Q: The target is an antirestriction protein from Enterobacterales: FRDSIPQWVALEPRVFGWMDRLCEDYCGGIWNLYTLNNGGAFMAPEPDDDDDETWVLFNAMNGNRAEMSPEAAGIAACLMTYSHHACRTECYAMTVHYYRLRDYALQHPECSAIMRIID

The starting nanobody is: QLQLVESGGGLVQPGGSLRLSCEASGFTSSIDASGWYRQAPGKQRELVAFIYSDGSTDYADSVKGRFTISRDNAKNTVYLQMNSLRPEDTAIYYCATLAWIDDSLTKARLYWGKGTPVTVSS

The two are predicted to dock like this:
Amino acid sequence: FRDSIPQWVALEPRVFGWMDRLCEDYCGGIWNLYTLNNGGAFMAPEPDDDDDETWVLFNAMNGNRAEMSPEAAGIAACLMTYSHHACRTECYAMTVHYYRLRDYALQHPECSAIMRIID
Amino acid sequence: QLQLVESGGGLVQPGGSLRLSCEASGFTSSIDASGWYRQAPGKQRELVAFIYSDGSTDYADSVKGRFTISRDNAKNTVYLQMNSLRPEDTAIYYCATLAWIDDSLTKARLYWGKGTPVTVSS
Repeated sequence: FRDSIPQWVALEPRVFGWMDRLCEDYCGGIWNLYTLNNGGAFMAPEPDDDDDETWVLFNAMNGNRAEMSPEAAGIAACLMTYSHHACRTECYAMTVHYYRLRDYALQHPECSAIMRIID
Repeated sequence: QLQLVESGGGLVQPGGSLRLSCEASGFTSSIDASGWYRQAPGKQRELVAFIYSDGSTDYADSVKGRFTISRDNAKNTVYLQMNSLRPEDTAIYYCATLAWIDDSLTKARLYWGKGTPVTVSS
């Protein structure tokens, strides 16, 4: 797996599989790549013209439900993907990207919703 | 028009083999990765195998050592060789292609085929 390439998030199709798993209404679409000042990155669904758009996520593994923006939903899907990949492969780069994204999520306005899904 | 056309599915006995094919057409942007998902009745769709533009591969743990993904760039076709098939491999198999839709490589879309059923039973 890629250790430090900026487009590595788009190379991990498991992010889209996690979104499909977490969001019943998810039906595909365009995803945008976001890079973070701390060197992390994530992808999230491109929002509609309506800034009030909310998605309902449910994690069957912990039974938790939360409503959040498409951006926050993408962060949650990426966190799930990064953590499971890092554990499965012992990949240092994925571990680094997990903690960088987690630090960003802790400061995100929707932190509570994100943390509820990934708990 | 972007299209993914799967073929090669069918009915096979346990221990048998099948080779799935997925031909991609109409893509004008960079294809970053191609591969296969599957969905069994009443279950969530799961990743089976993907091959990336640099030739690296990724497999679900449940199929490692039994399935092999490969690509023919001249034909824009991705193959999944499925050996030692088991009843739990029964599912609809979907070809999927992850493509960058912009020149800056900042927007991506995952495209799906219509699916090809695979049934493993005696």

A: All structures and binding outcomes here are computed predictions, not measurements.

Q: With residues numbered sequentially along each chain, what does L110F in the binder's CDR3 do?

A: Predicted binding is stronger. Both side chains rest against the target's F16, but F110 adds a backbone hydrogen bond to target G29. The ring may seat this stretch of the loop better, although binder D58 loses a salt bridge to target R88 and binder K107 leaves target I30. L110F enters the working design.

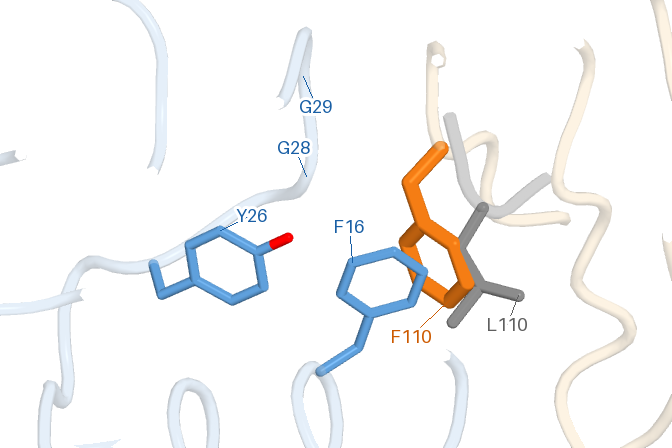
L110F with the old side chain in gray, the new one in orange, and target F16, Y26, G28 and G29 in blue. Throughout, dashed lines are the polar contacts of just the one model drawn; the text counts only contacts that most of the models share.

Q: What about L98T, also in CDR3?

A: It ranks about the same. Leucine touches the target's E12 and F16, while the smaller threonine keeps only F16, so the E12 contact seems to add little. L98 stays.

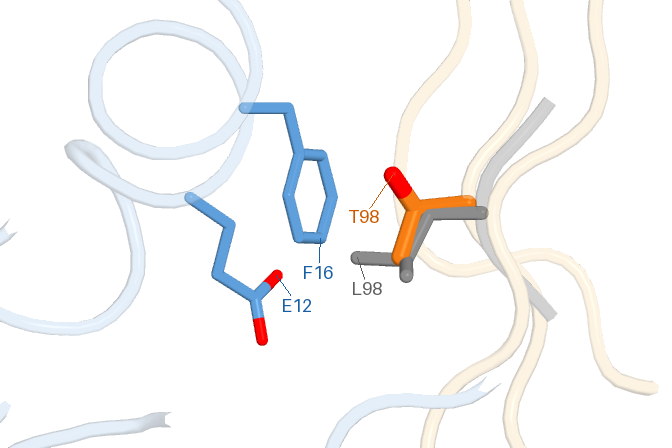
L98T beside target E12 and F16.

Q: How does Y52F in CDR2 fare with I101V and F110L in CDR3?

A: Predicted affinity falls. Without its hydroxyl, residue 52 loses a hydrogen bond to the backbone of target A10, along with its packing there, but keeps P13. Valine still reaches target I30, and L110 keeps target F16 but gives up the G29 bond. Either lost bond could matter, and none of the changes is kept.

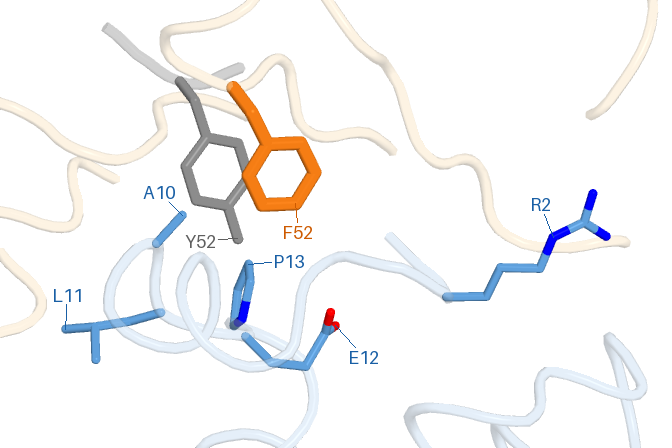
Y52F among target R2, A10, L11, E12 and P13.

Q: And reversing a CDR3 charge with R109E?

A: This variant is predicted to bind better and becomes the working design. Either side chain lies against target I30, so the local contact does not explain the gain. Elsewhere, binder S56 gains a hydrogen bond to target R2 and binder W112 meets target Y26, which may reflect a subtle shift in fit.

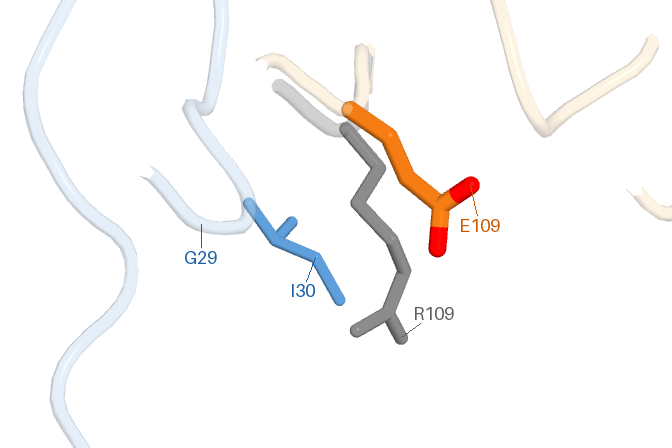
R109E next to target G29 and I30.

Q: What happens with D102E, K107D and F110L, all in CDR3?

A: Predicted binding is far weaker, and the nanobody can no longer be placed reliably on the target. In the working design, D102 has no steady contact, K107 hydrogen bonds to target N32 and forms a salt bridge with E46, and F110 engages target F16 and G29. Aspartate at 107 would plausibly repel E46, but its effect cannot be separated from the other changes. The variant is dropped.

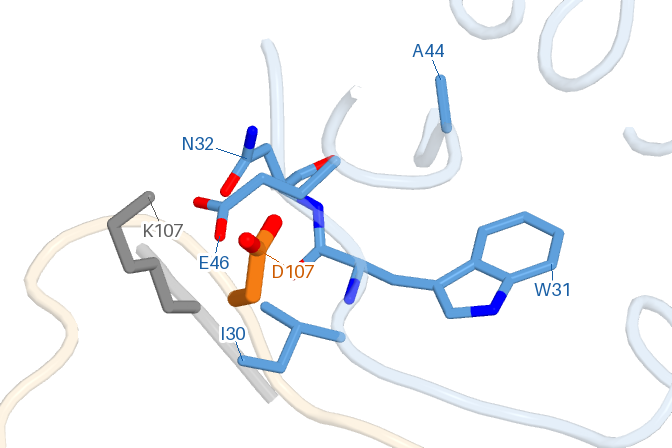
K107D laid onto the earlier design's pose, with target I30, W31, N32 and E46.

Q: What does F110S do on its own?

A: It ranks far worse. Serine still touches target F16, keeps the backbone bond to G29 and even adds a hydrogen bond to Y26. Elsewhere, binder L98 gains target P13, while binder S56 loses target R2. A small polar group probably cannot replace the surface that a phenyl ring buries, so F110 stays.

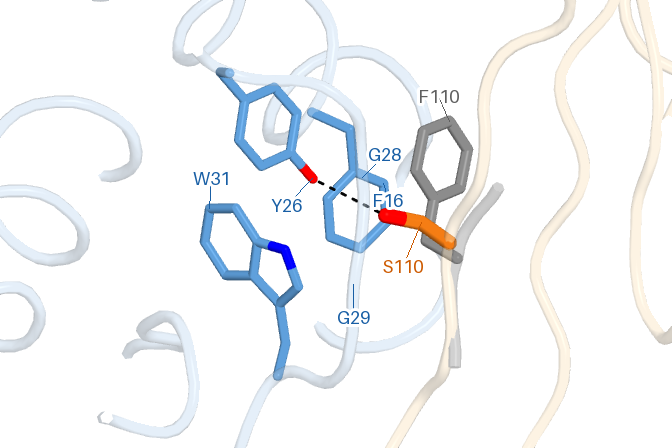
F110S surrounded by target F16, Y26, G29 and W31.

Q: How about D58E in CDR2, together with K107R and E109Q in CDR3?

A: The combination is predicted to bind worse and is set aside. E58 keeps the salt bridge to target R14, and Q109 still meets target I30. R107 pairs with target E46 but lacks lysine's bond to N32. Binder W100 gains target L33, whereas S56 loses target R2 and W112 loses target D20 and Y26. Removing the charge at 109 may undo the earlier gain, though that is not isolated here.

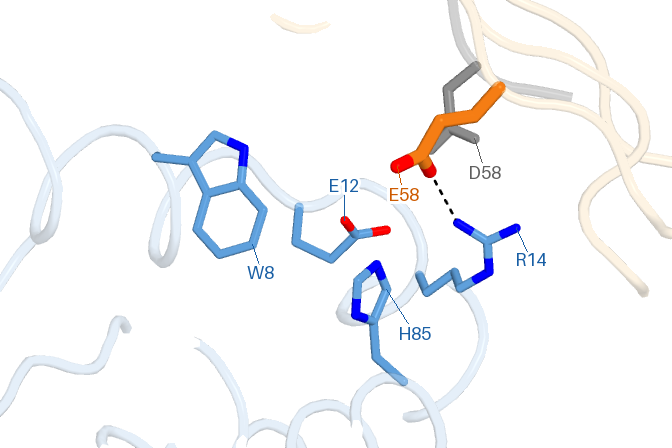
D58E near target W8, E12, R14 and H85.

Q: What comes of D32Y in CDR1 with K107R and Y111T in CDR3?

A: Predicted affinity rises, and all three join the working design. D32 has no steady partner, whereas tyrosine reaches the target's L11. R107 keeps the salt bridge to target E46 without the N32 bond, and T111 gives up tyrosine's contact with target G29. Binder W112 gains target C27, while Y37, L98 and W100 lose packing against target P13, L11 and A10, respectively. Covering a hydrophobic leucine with a ring is a plausible benefit, but the credit belongs to the set.

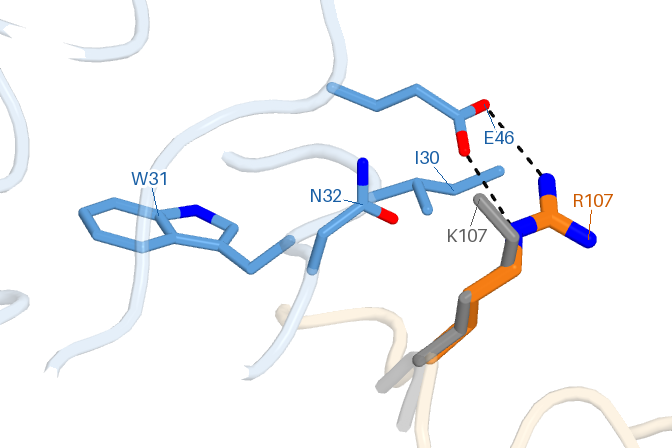
K107R with target I30, W31, N32 and E46.

Q: What is the effect of Y52N in CDR2?

A: Predicted binding is weaker. Tyrosine spans the target's R2 and P13, while asparagine only grazes P13, and binder L47 also loses that proline. A short polar side chain seems a poor cover for this surface, so Y52 remains.

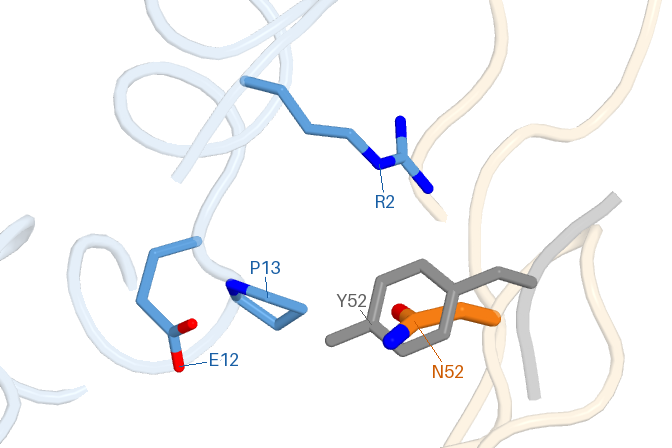
Y52N beside target R2, E12 and P13.

Q: And Y52L at the same position?

A: That also ranks worse and is not kept. Leucine holds on to target P13 but misses R2, and binder L47 again loses P13. Binder D58 no longer sits close to the like charge of target E12, yet any relief is evidently too small. Hydrophobicity alone appears not to replace tyrosine's reach and flat ring.

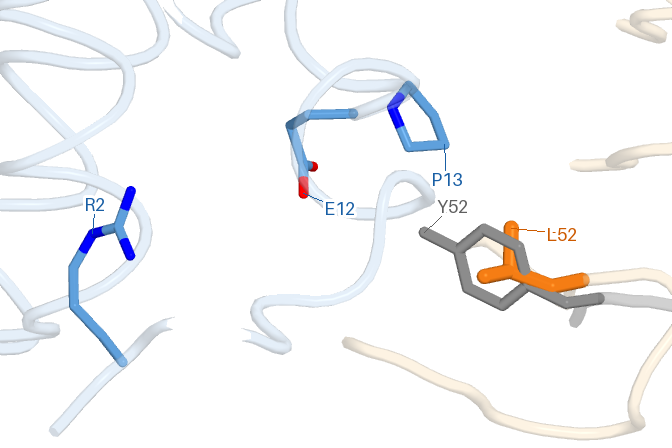
Y52L beside target R2, E12 and P13.

Q: What does D58E do by itself?

A: Predicted affinity is essentially unchanged. Either acid forms a salt bridge with target R14 while lying near the negative E12, so the extra length leaves both attraction and repulsion in place. This hints that D58E was not the main problem in the earlier combination. The working design keeps D58.

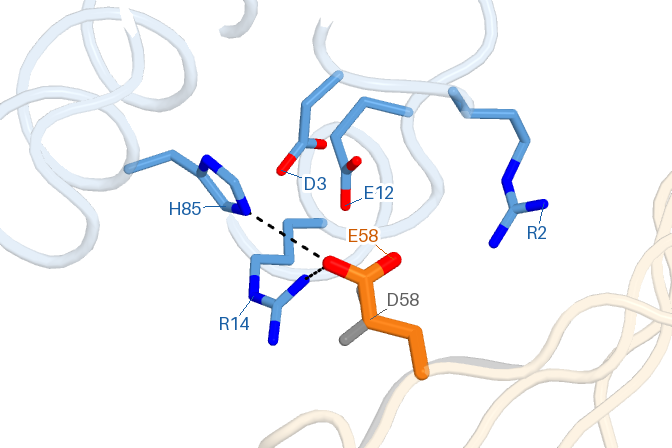
D58E with target R2, D3, E12, R14 and H85.

Q: How do W100T, T106F and A108M fare together in CDR3?

A: The variant ranks about level with the working design. Replacing tryptophan removes contacts with target L11 and L33, but M108 now covers L11 and F106 covers L33. The backbone hydrogen bonds from 106 to target L33 and from 108 to target W31 persist. The new hydrophobic contacts may simply offset the lost ones, and the changes are not adopted.

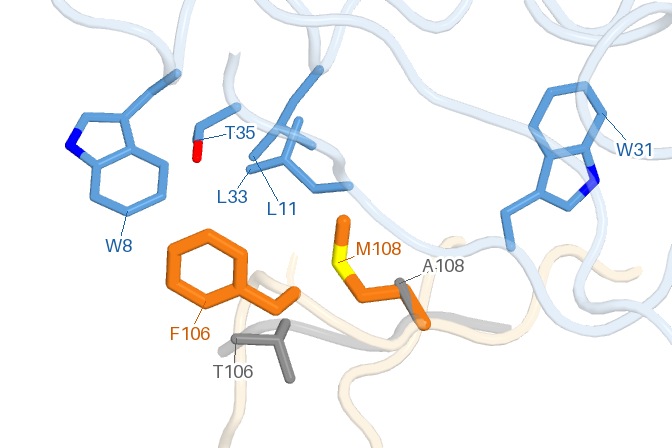
T106F and A108M among target W8, L11, W31 and L33.

Q: What about Y52F in CDR2 with E109R and F110L in CDR3?

A: Predicted affinity falls sharply, and the nanobody sits differently on the target. F52 leaves target P13 and lies against R2, I5 and P6. L110 trades target F16 and G29 for V9 and E12. R109 keeps target I30 and adds a hydrogen bond to N32 and a salt bridge to E46. These new contacts belong to another pose and apparently do not make up for what is lost. The variant, which reverses two earlier gains, is discarded.

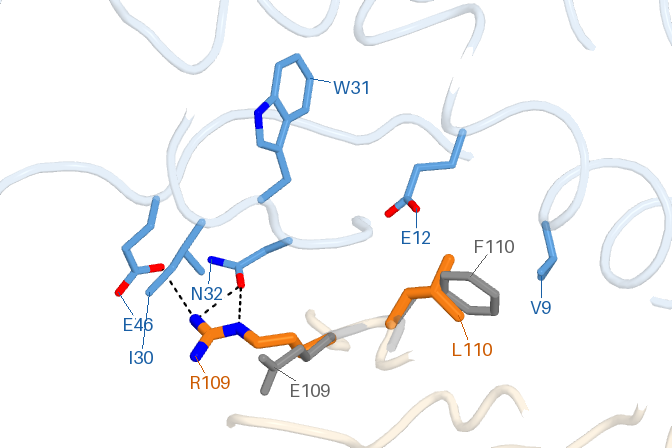
F110L and E109R, with the old binder laid onto the new pose, near target V9, E12, I30, N32 and E46.

Q: And F50Y in CDR2 with T106V and F110Y in CDR3?

A: This is predicted to bind far worse, and the contacts do not show why. Y50 still meets target P13, V106 keeps the backbone bond to target L33, and Y110 retains target F16 and G29. Binder Y37 even gains target G17. An added hydroxyl may be costly to bury at 50 or 110, but no change is isolated, and none is carried forward.

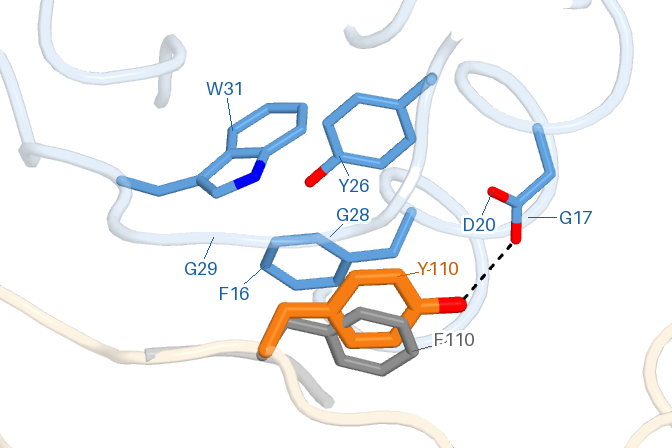
F110Y amid target F16, G17, D20, Y26 and G29.

Q: What does Y59E in CDR2 do?

A: Predicted binding hardly moves. Both residues only brush the target's R14, and glutamate forms no salt bridge with it, which suggests a peripheral position. Y59 stays.

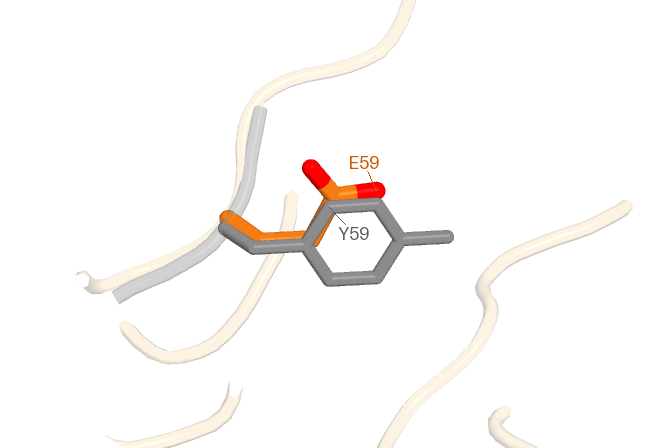
Y59E, with no target residue close enough to be drawn.

Q: Which design is best overall?

A: The working design carrying D32Y, K107R, R109E, L110F and Y111T ranks far better than the start, and its interface is predicted with confidence. Its sequence is: QLQLVESGGGLVQPGGSLRLSCEASGFTSSIYASGWYRQAPGKQRELVAFIYSDGSTDYADSVKGRFTISRDNAKNTVYLQMNSLRPEDTAIYYCATLAWIDDSLTRAEFTWGKGTPVTVSS

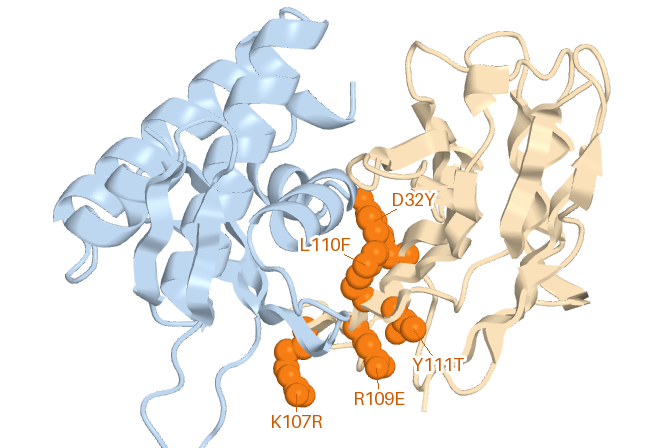
The whole final complex, with the target in pale blue, the binder in pale orange and side chains that differ from the start as orange spheres.

Q: What does this target want from a binder?

A: The predictions favor phenylalanine at binder position 110, against target F16, and tyrosine at 52, across target R2 and P13. Binder L47 and F50 also cover P13, while L98 meets target F16 and I101 meets target I30. CDR3 makes backbone hydrogen bonds from 106, 108 and 110 to target L33, W31 and G29. Hydrophobic cover for target L11 and L33 comes from Y32 and W100, though other positions appear able to take over W100's share.

Among charged residues, the predictions favor glutamate over arginine at 109. The better designs keep a positive side chain at 107 for target E46 and an acid at 58 for target R14. They argue against leucine or serine at 110 and asparagine or leucine at 52. An acid at 107 and tyrosine at 50 or 110 also call for caution, although each appears only alongside other changes.